# A helical minibinder for a Clupeocephala KEN domain-containing protein

An arginine on a target helix stood out in an otherwise largely hydrophobic site, donating hydrogen bonds to the starting binder's backbone and forming a salt bridge with it. The target was a KEN domain-containing protein from Clupeocephala, possibly a single domain of it, and the binder had 89 residues. Every structure and binding outcome here came from computational prediction, not measurement.

Target sequence: MAKETLDKIGSGYKRSSDIQVAGMLVYYILSGGHHPFEDPLDPEKRPTVEETLDHPLFWKPHRRVEYLRTVGNEEEVGKYRDADPELLEDLKQRAMAKTFCQWRSKFLSDLMKKMDGKKPYPENMLGLLRFIRNLHEHYAEDLESVDLMKMFPDLFGCVYMLAKKQGWNSRPGLKNMFQRDLSS

Starting binder: SLKAKQMAVYPKVAASPYLRDILYNLLQGLADYQRAPDDDLAAQRRALTQIVKQLRLLKRGLKDSVYAGEIKRILRMFQDAKAEVEAAM

The two are predicted to dock like this:
């Protein structure tokens, strides 16, 4: 082969290798610190750089809010007053030291009084998710003055990791959120 | 513990528009570098300049994390790649 052809092949290999190393770093950060040996190391199962750009953390604020609302429709969230004790314990651990740990005081008292009715929403993550869902479904006027992404900067990431662990993202209600056509 | 420090990095990124933008811009730079034609050294240098810039920012933003050493090594890798491209120009 000509020297120019060999140089191009060598340059392409090194460039591709460097890109893979950096892409792997970003993947580990976004996956919550997964050890390489615990994830599939098969290159065909690892997201490309282009696919990593579609990661939910890079979604626009409107799409992230829609995801939170849609998670509120999951059966486990609808059962927020009679939740599985094992799920409640997992959620307690996830909410520790987060901006949404004591979420009720972050909303206006008049709104909370209206939303609570006869039974207050529990001060936990399931209560918050169901509250967000019901706010969207039934109180659209009040929603316009609420900026969930500003109020709870760490909520979306936490909920995404919960839903991923629970397998909810593959369910019919949520899987449509991961289609590129929805990003527009 | 090391495990706790690893798990703490994702929530920090998820809560920080600044860190999320750095990761996004780094990925964009990597995509641009991947797409740059082999014979377009100017395009390669532009992509590498962005990659190095974002890696320096990431190094600063995650300096206390378990990833600090890996970020530093990868930054050196792309600095060297940029120097090679510039030397070929």
């Amino acid at each position: 082969m000509a020297k120019e052809t060999l140089d191009k092949i060598g340059s392409g290999y090194k460039r591709s290798s460097d890109i893979q190393v950096a892409g792997m770093l970003v993947y580990y950060i976004l996956s919550g610190g997964h050890h390489p040996f615990e994830d599939p190391l098969d290159p065909e199962k690892r997201p490309t750089v282009e696919e990593t750009l579609d990661h939910p953390l890079f979604w626009k604020p409107h799409r992230r809010v829609e995801y939170l609302r849609t998670v509120g429709n999951e059966e486990e969230v609808g059962k927020y007053r009679d939740a599985d004790p094992e799920l409640l314990e997992d959620l307690k651990q996830r909410a520790m030291a987060k901006t949404f740990c004591q979420w009720r005081s972050k909303f206006l008292s008049d709104l909370m009084k209206k939303m609570d009715g006869k039974k207050p929403y529990p001060e936990n993550m399931l209560g918050l998710l169901r509250f967000i869902r019901n706010l969207h479904e039934h109180y659209a006027e009040d929603l316009e003055s609420v900026d969930l992404m500003k109020m709870f900067p760490d909520l979306f990431g936490c909920v995404y990791m919960l839903a991923k662990k629970q397998g909810w993202n593959s369910r019919p209600g949520l899987k449509n959120m991961f289609q590129r056509d929805l990003s527009s | 513990s090391l495990k706790a420090k690893q798990m703490a990095v994702y929530p920090k990124v998820a809560a920080s528009p600044y860190l999320r933008d750095i990761l996004y811009n780094l990925l964009q730079g990597l995509a641009d570098y991947q797409r740059a034609p082999d014979d377009d050294l100017a395009a390669q240098r532009r992509a590498l300049t962005q990659i190095v810039k974002q890696l320096r920012l990431l190094k600063r933003g995650l300096k206390d994390s378990v990833y600090a050493g890996e970020i530093k090594r990868i930054l050196r890798m792309f600095q060297d790649a940029k120097a090679e491209v510039e030397a070929a120009m």

That arginine was target Arg15. The binder's helix 2 lay along target Ile19, Val26, Leu53 and Phe58, helix 4 covered target Val21 and Leu25, and helix 1 reached target Leu57 and Met161. Each mutant was built on the running best and compared with it.

## The flanking helices

Y67V was computed to be favorable and was carried forward. On binder helix 4, tyrosine had rested against target Leu25, Tyr28 and Ile29. Valine kept Leu25 and Tyr28, while binder Val9 picked up Ile29, so the smaller side chain may have let helix 1 settle differently.

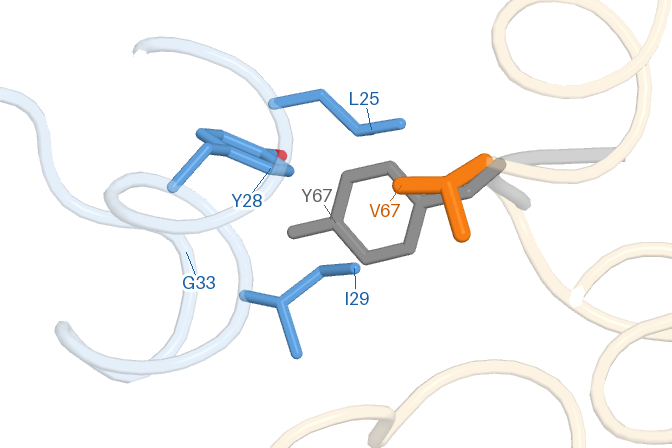
Y67V beside target Leu25, Tyr28 and Ile29, with the old side chain gray, the new one orange and target residues blue. Dashes in these pictures mark polar contacts in a single prediction; the text counts only contacts that most of the models share.

Together, Q6R, K12R and V67F were predicted to strengthen binding, giving a new running best. Binder Phe67 regained target Ile29 as binder Val9 lost it. Neither helix 1 position had a steady target contact before or after. The broad nonpolar ring plausibly suited this patch, but no single mutation could be credited.

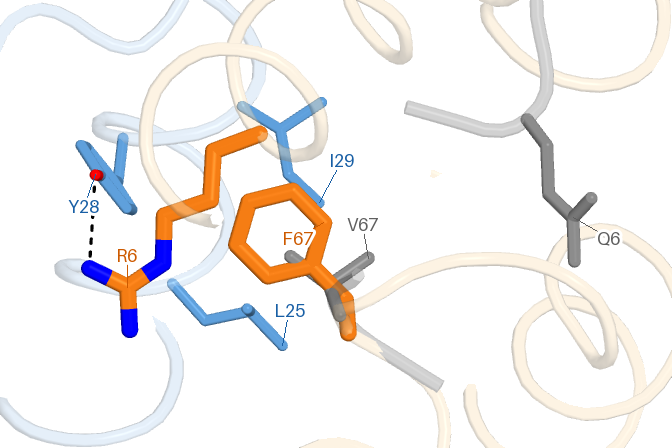
V67F and Q6R with target Leu25, Tyr28 and Ile29.

A15I was predicted to destabilize the complex severely and was discarded. This helix 1 position moved from target Asp154 to Gly33, and binder Tyr10 lost target Leu30, Gly32 and Leu57. The bulky, branched isoleucine apparently forced a shift that new contacts elsewhere did not repay.

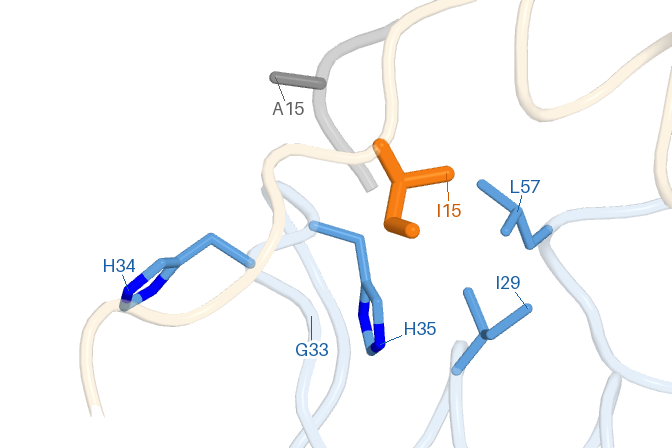
A15I near target Gly33, His34 and Leu57, with the old binder laid onto the new pose.

The combination of R35A, L62K and E70P was expected to reduce affinity sharply and was dropped. Binder positions 35 (helix 2) and 62 (helix 3) lost faint contacts with target Glu50 and Ile29, respectively, and Pro70 only grazed target Leu25. Binder Tyr10 also lost its hydrogen bond to the backbone of target Gly157. Proline, lacking an amide hydrogen, may have distorted helix 4, although its effect was not isolated.

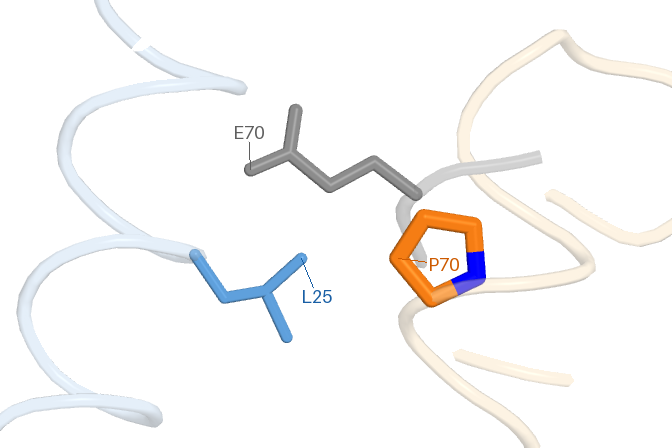
E70P beside target Leu25.

## Helix 2 and the following loop

G29A was predicted to be tolerated, leaving the running best unchanged. Neither glycine nor alanine at this helix 2 position engaged the target, and alanine's greater helix propensity brought no evident gain.

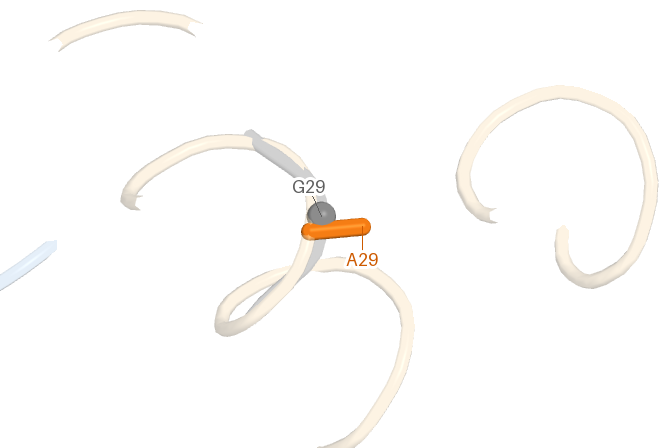
G29A, with no target residue close enough to draw.

D38A was computed to be neutral and was not kept. The binder's loop aspartate had formed the salt bridge with target Arg15, which alanine merely brushed. The charge pair seemed to add little, as is common where water competes for both partners.

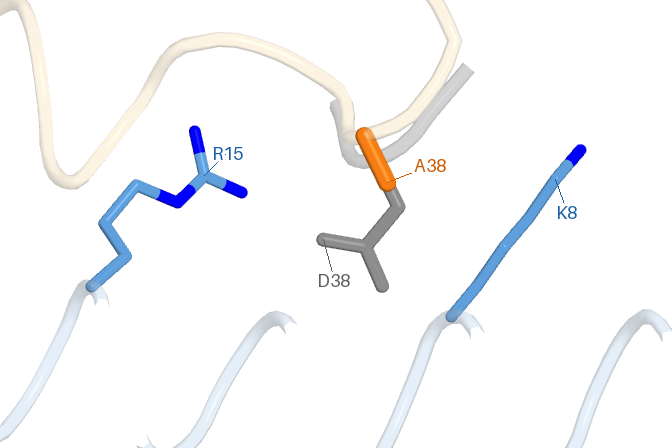
D38A with target Lys8 and Arg15.

## Helix 1

M7Y was expected to leave affinity about the same, so methionine stayed. Both side chains skimmed target Gly32 and Gly33. Tyrosine also reached target His34, probably too lightly to matter.

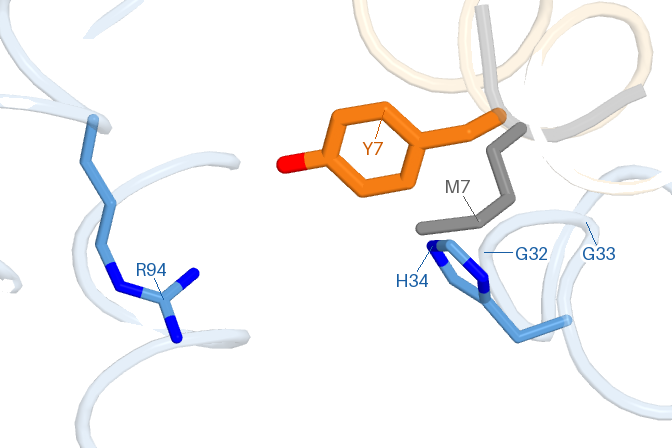
M7Y near target Gly32, Gly33 and His34.

Y10F was predicted to have little effect on binding and was not adopted. Phenylalanine retained target Leu30, Leu57, Gly157 and Met161, but gave up Gly32 and the hydrogen bond to Gly157. This suggested that the ring's packing mattered more than its hydroxyl.

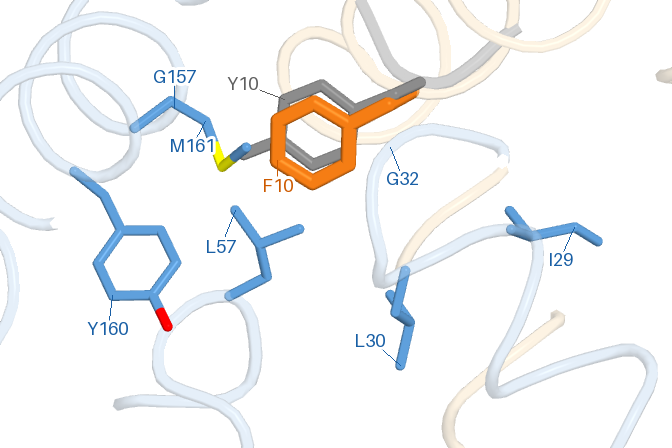
Y10F among target Leu30, Leu57, Gly157 and Met161.

P11Y was predicted to be advantageous and joined the running best. Proline had made no lasting contact, whereas tyrosine lay against target Arg94 and Cys158. Meanwhile, binder Val13 lost target Ile29 and binder Phe67 lost target Leu25. The gain could have come from the new packing, from removing a proline from helix 1, or from both.

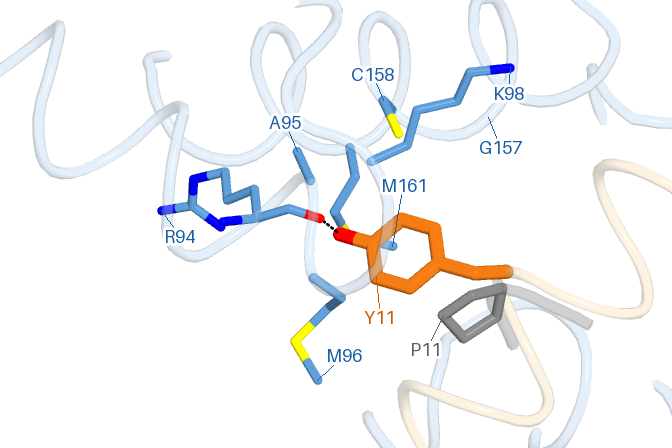
P11Y with target Arg94, Met96 and Cys158.

A mutant carrying Y10R, A36E and F67V was computed to be strongly unfavorable and was rejected. Binder Arg10 lost target Leu57 and Gly157, including the hydrogen bond, and binder Tyr11 lost target Cys158. In the binder loop, Glu36 preserved the backbone hydrogen bond to target Arg15, while Val67 kept target Tyr28 and Ile29. Placing a charge in the ring's nonpolar site was the likeliest cause, though Y10R was not tested alone.

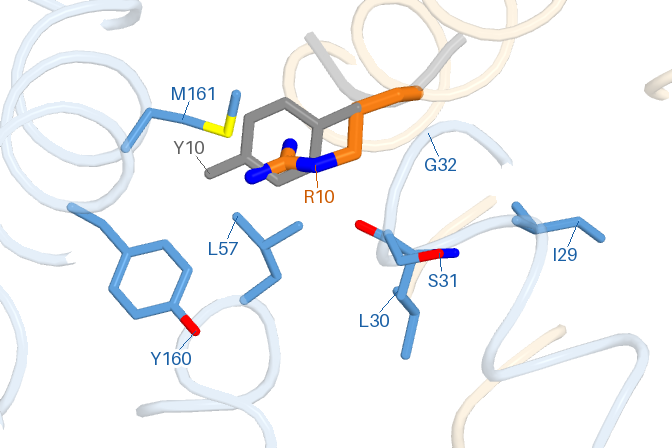
Y10R among target Leu30, Ser31, Leu57 and Met161.

Y11R, L30P and I74V together were predicted to weaken binding greatly and were set aside. Binder Arg11 exchanged target Arg94 and Cys158 for Met96. On helix 2, Pro30 kept target Ile19 but lost Ala22 and Val49, and on helix 4 the shorter Val74 also lost target Ala22. Thinner hydrophobic packing and a proline within helix 2 were plausible causes that could not be separated.

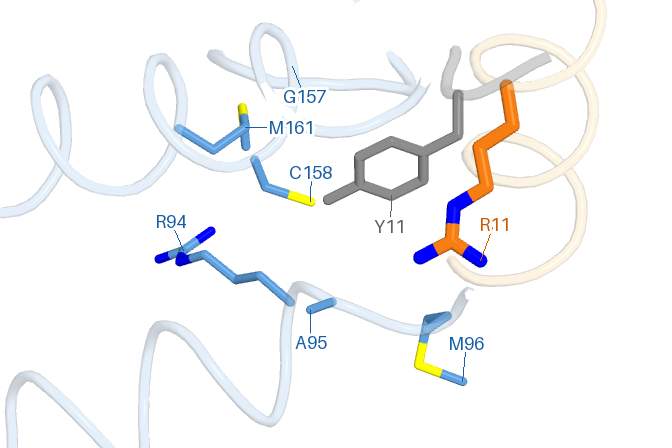
Y11R near target Arg94, Met96 and Cys158.

## Helices 4 and 2

E70H was predicted to leave the complex about as stable and was not retained. Glutamate on helix 4 had leaned on target Leu25, which histidine scarcely reached, so that contact appeared dispensable.

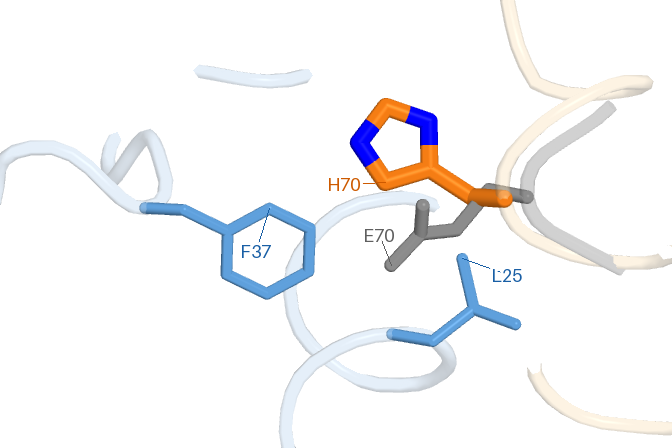
E70H with target Leu25 and Phe37.

For I71L, the computed effect was neutral, and isoleucine remained. Leucine turned a glancing contact with target Leu25 into a firm one, and binder Phe67 regained that residue too. Extra packing between helix 4 and this leucine seemed to offer little.

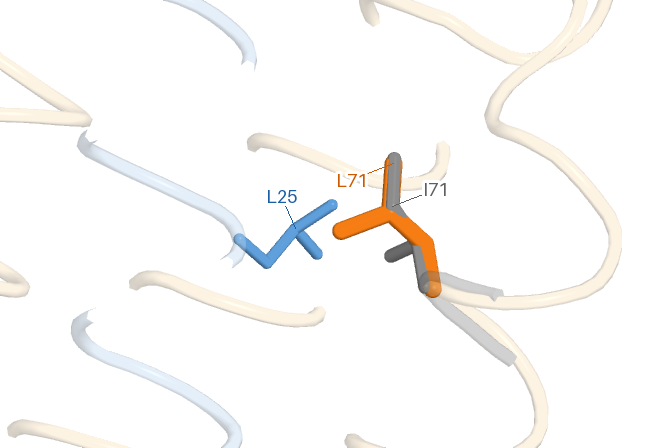
I71L beside target Leu25.

D32R was expected neither to enhance nor to reduce affinity and was not kept. Neither side chain at this helix 2 position had a steady target partner, which probably explained the indifference to charge reversal.

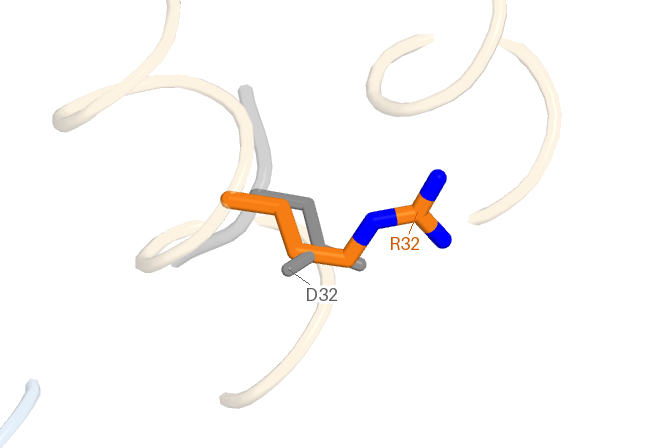
D32R, with no target residue near enough to show.

L27K was predicted to be damaging, so leucine stayed. On helix 2, it had nestled among target Val26, Val49, Thr52, Leu53 and Phe58. Lysine kept all but Phe58, yet its charged tip was presumably costly in such nonpolar surroundings.

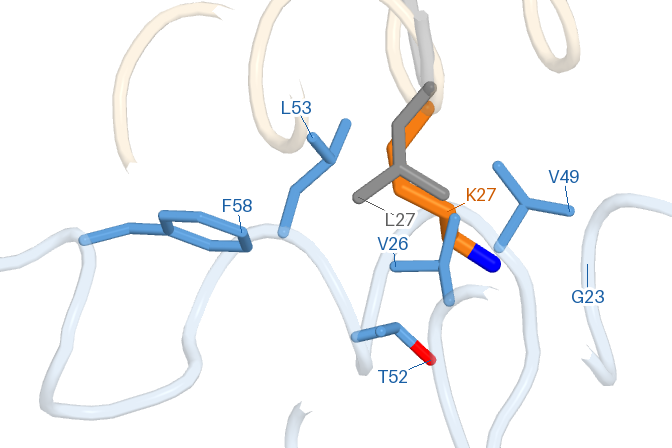
L27K among target Val26, Val49, Thr52, Leu53 and Phe58.

L23I was predicted to be tolerated but was not carried forward. Isoleucine held target Val26 and Phe58 while losing Ile29, and binder Leu26 lost target Val26. This part of helix 2 appeared to accept a different hydrophobic shape.

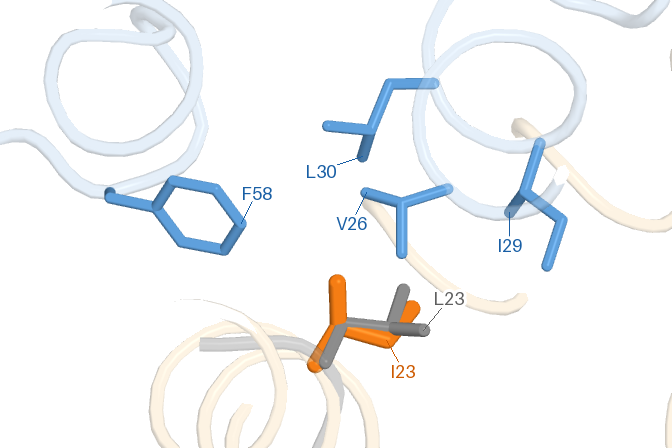
L23I with target Val26, Ile29 and Phe58.

Combining Y11R, D32R and F67Y was computed to make little difference, and the running best stood. Binder Arg11 gave up target Arg94 and Cys158, binder Arg32 had no steady partner, and binder Tyr67 added target Leu25 to Tyr28 and Ile29. The contacts did not explain why losing Tyr11 and restoring Tyr67 cost nothing, though the mutations may have offset one another.

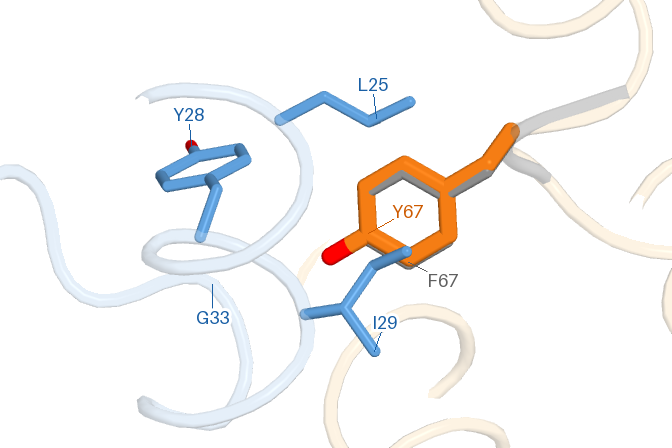
F67Y beside target Leu25, Tyr28 and Ile29.

## The whole interface

The best design overall carried Q6R, P11Y, K12R and Y67F. It was predicted to bind far more strongly than the starting binder, with a confidently modelled interface. In that model, binder Arg6 hydrogen-bonded to target Tyr28, a contact not seen when the arginine was introduced.

Final binder: SLKAKRMAVYYRVAASPYLRDILYNLLQGLADYQRAPDDDLAAQRRALTQIVKQLRLLKRGLKDSVFAGEIKRILRMFQDAKAEVEAAM

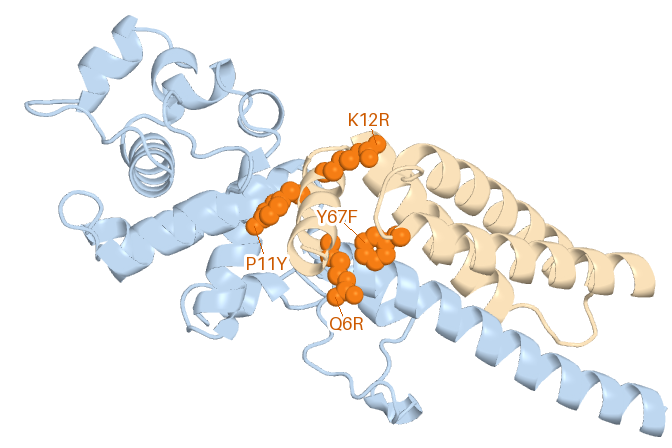
The final complex, with the target pale blue, the binder pale orange and side chains that differ from the start as orange spheres.

The predictions favored a binder with a continuous hydrophobic face. Binder Leu23, Tyr24, Leu27 and Leu30 on helix 2 carried its center, with Phe67, Ile74, Met77 and Phe78 on helix 4 alongside. Position 27 preferred leucine to lysine, while positions 23 and 71 took either leucine or isoleucine. Position 67 showed no simple size rule.

On helix 1, the predictions favored an aromatic ring at position 10, a small residue at 15, and tyrosine over proline at 11, although arginine there was tolerated in one combination. The binder met target Arg15 through backbone hydrogen bonds, and the salt bridge appeared optional. The changes to avoid were bulk at position 15, a positive charge at 27 and, on the evidence of combined mutations only, arginine at 10 or proline within helices 2 and 4.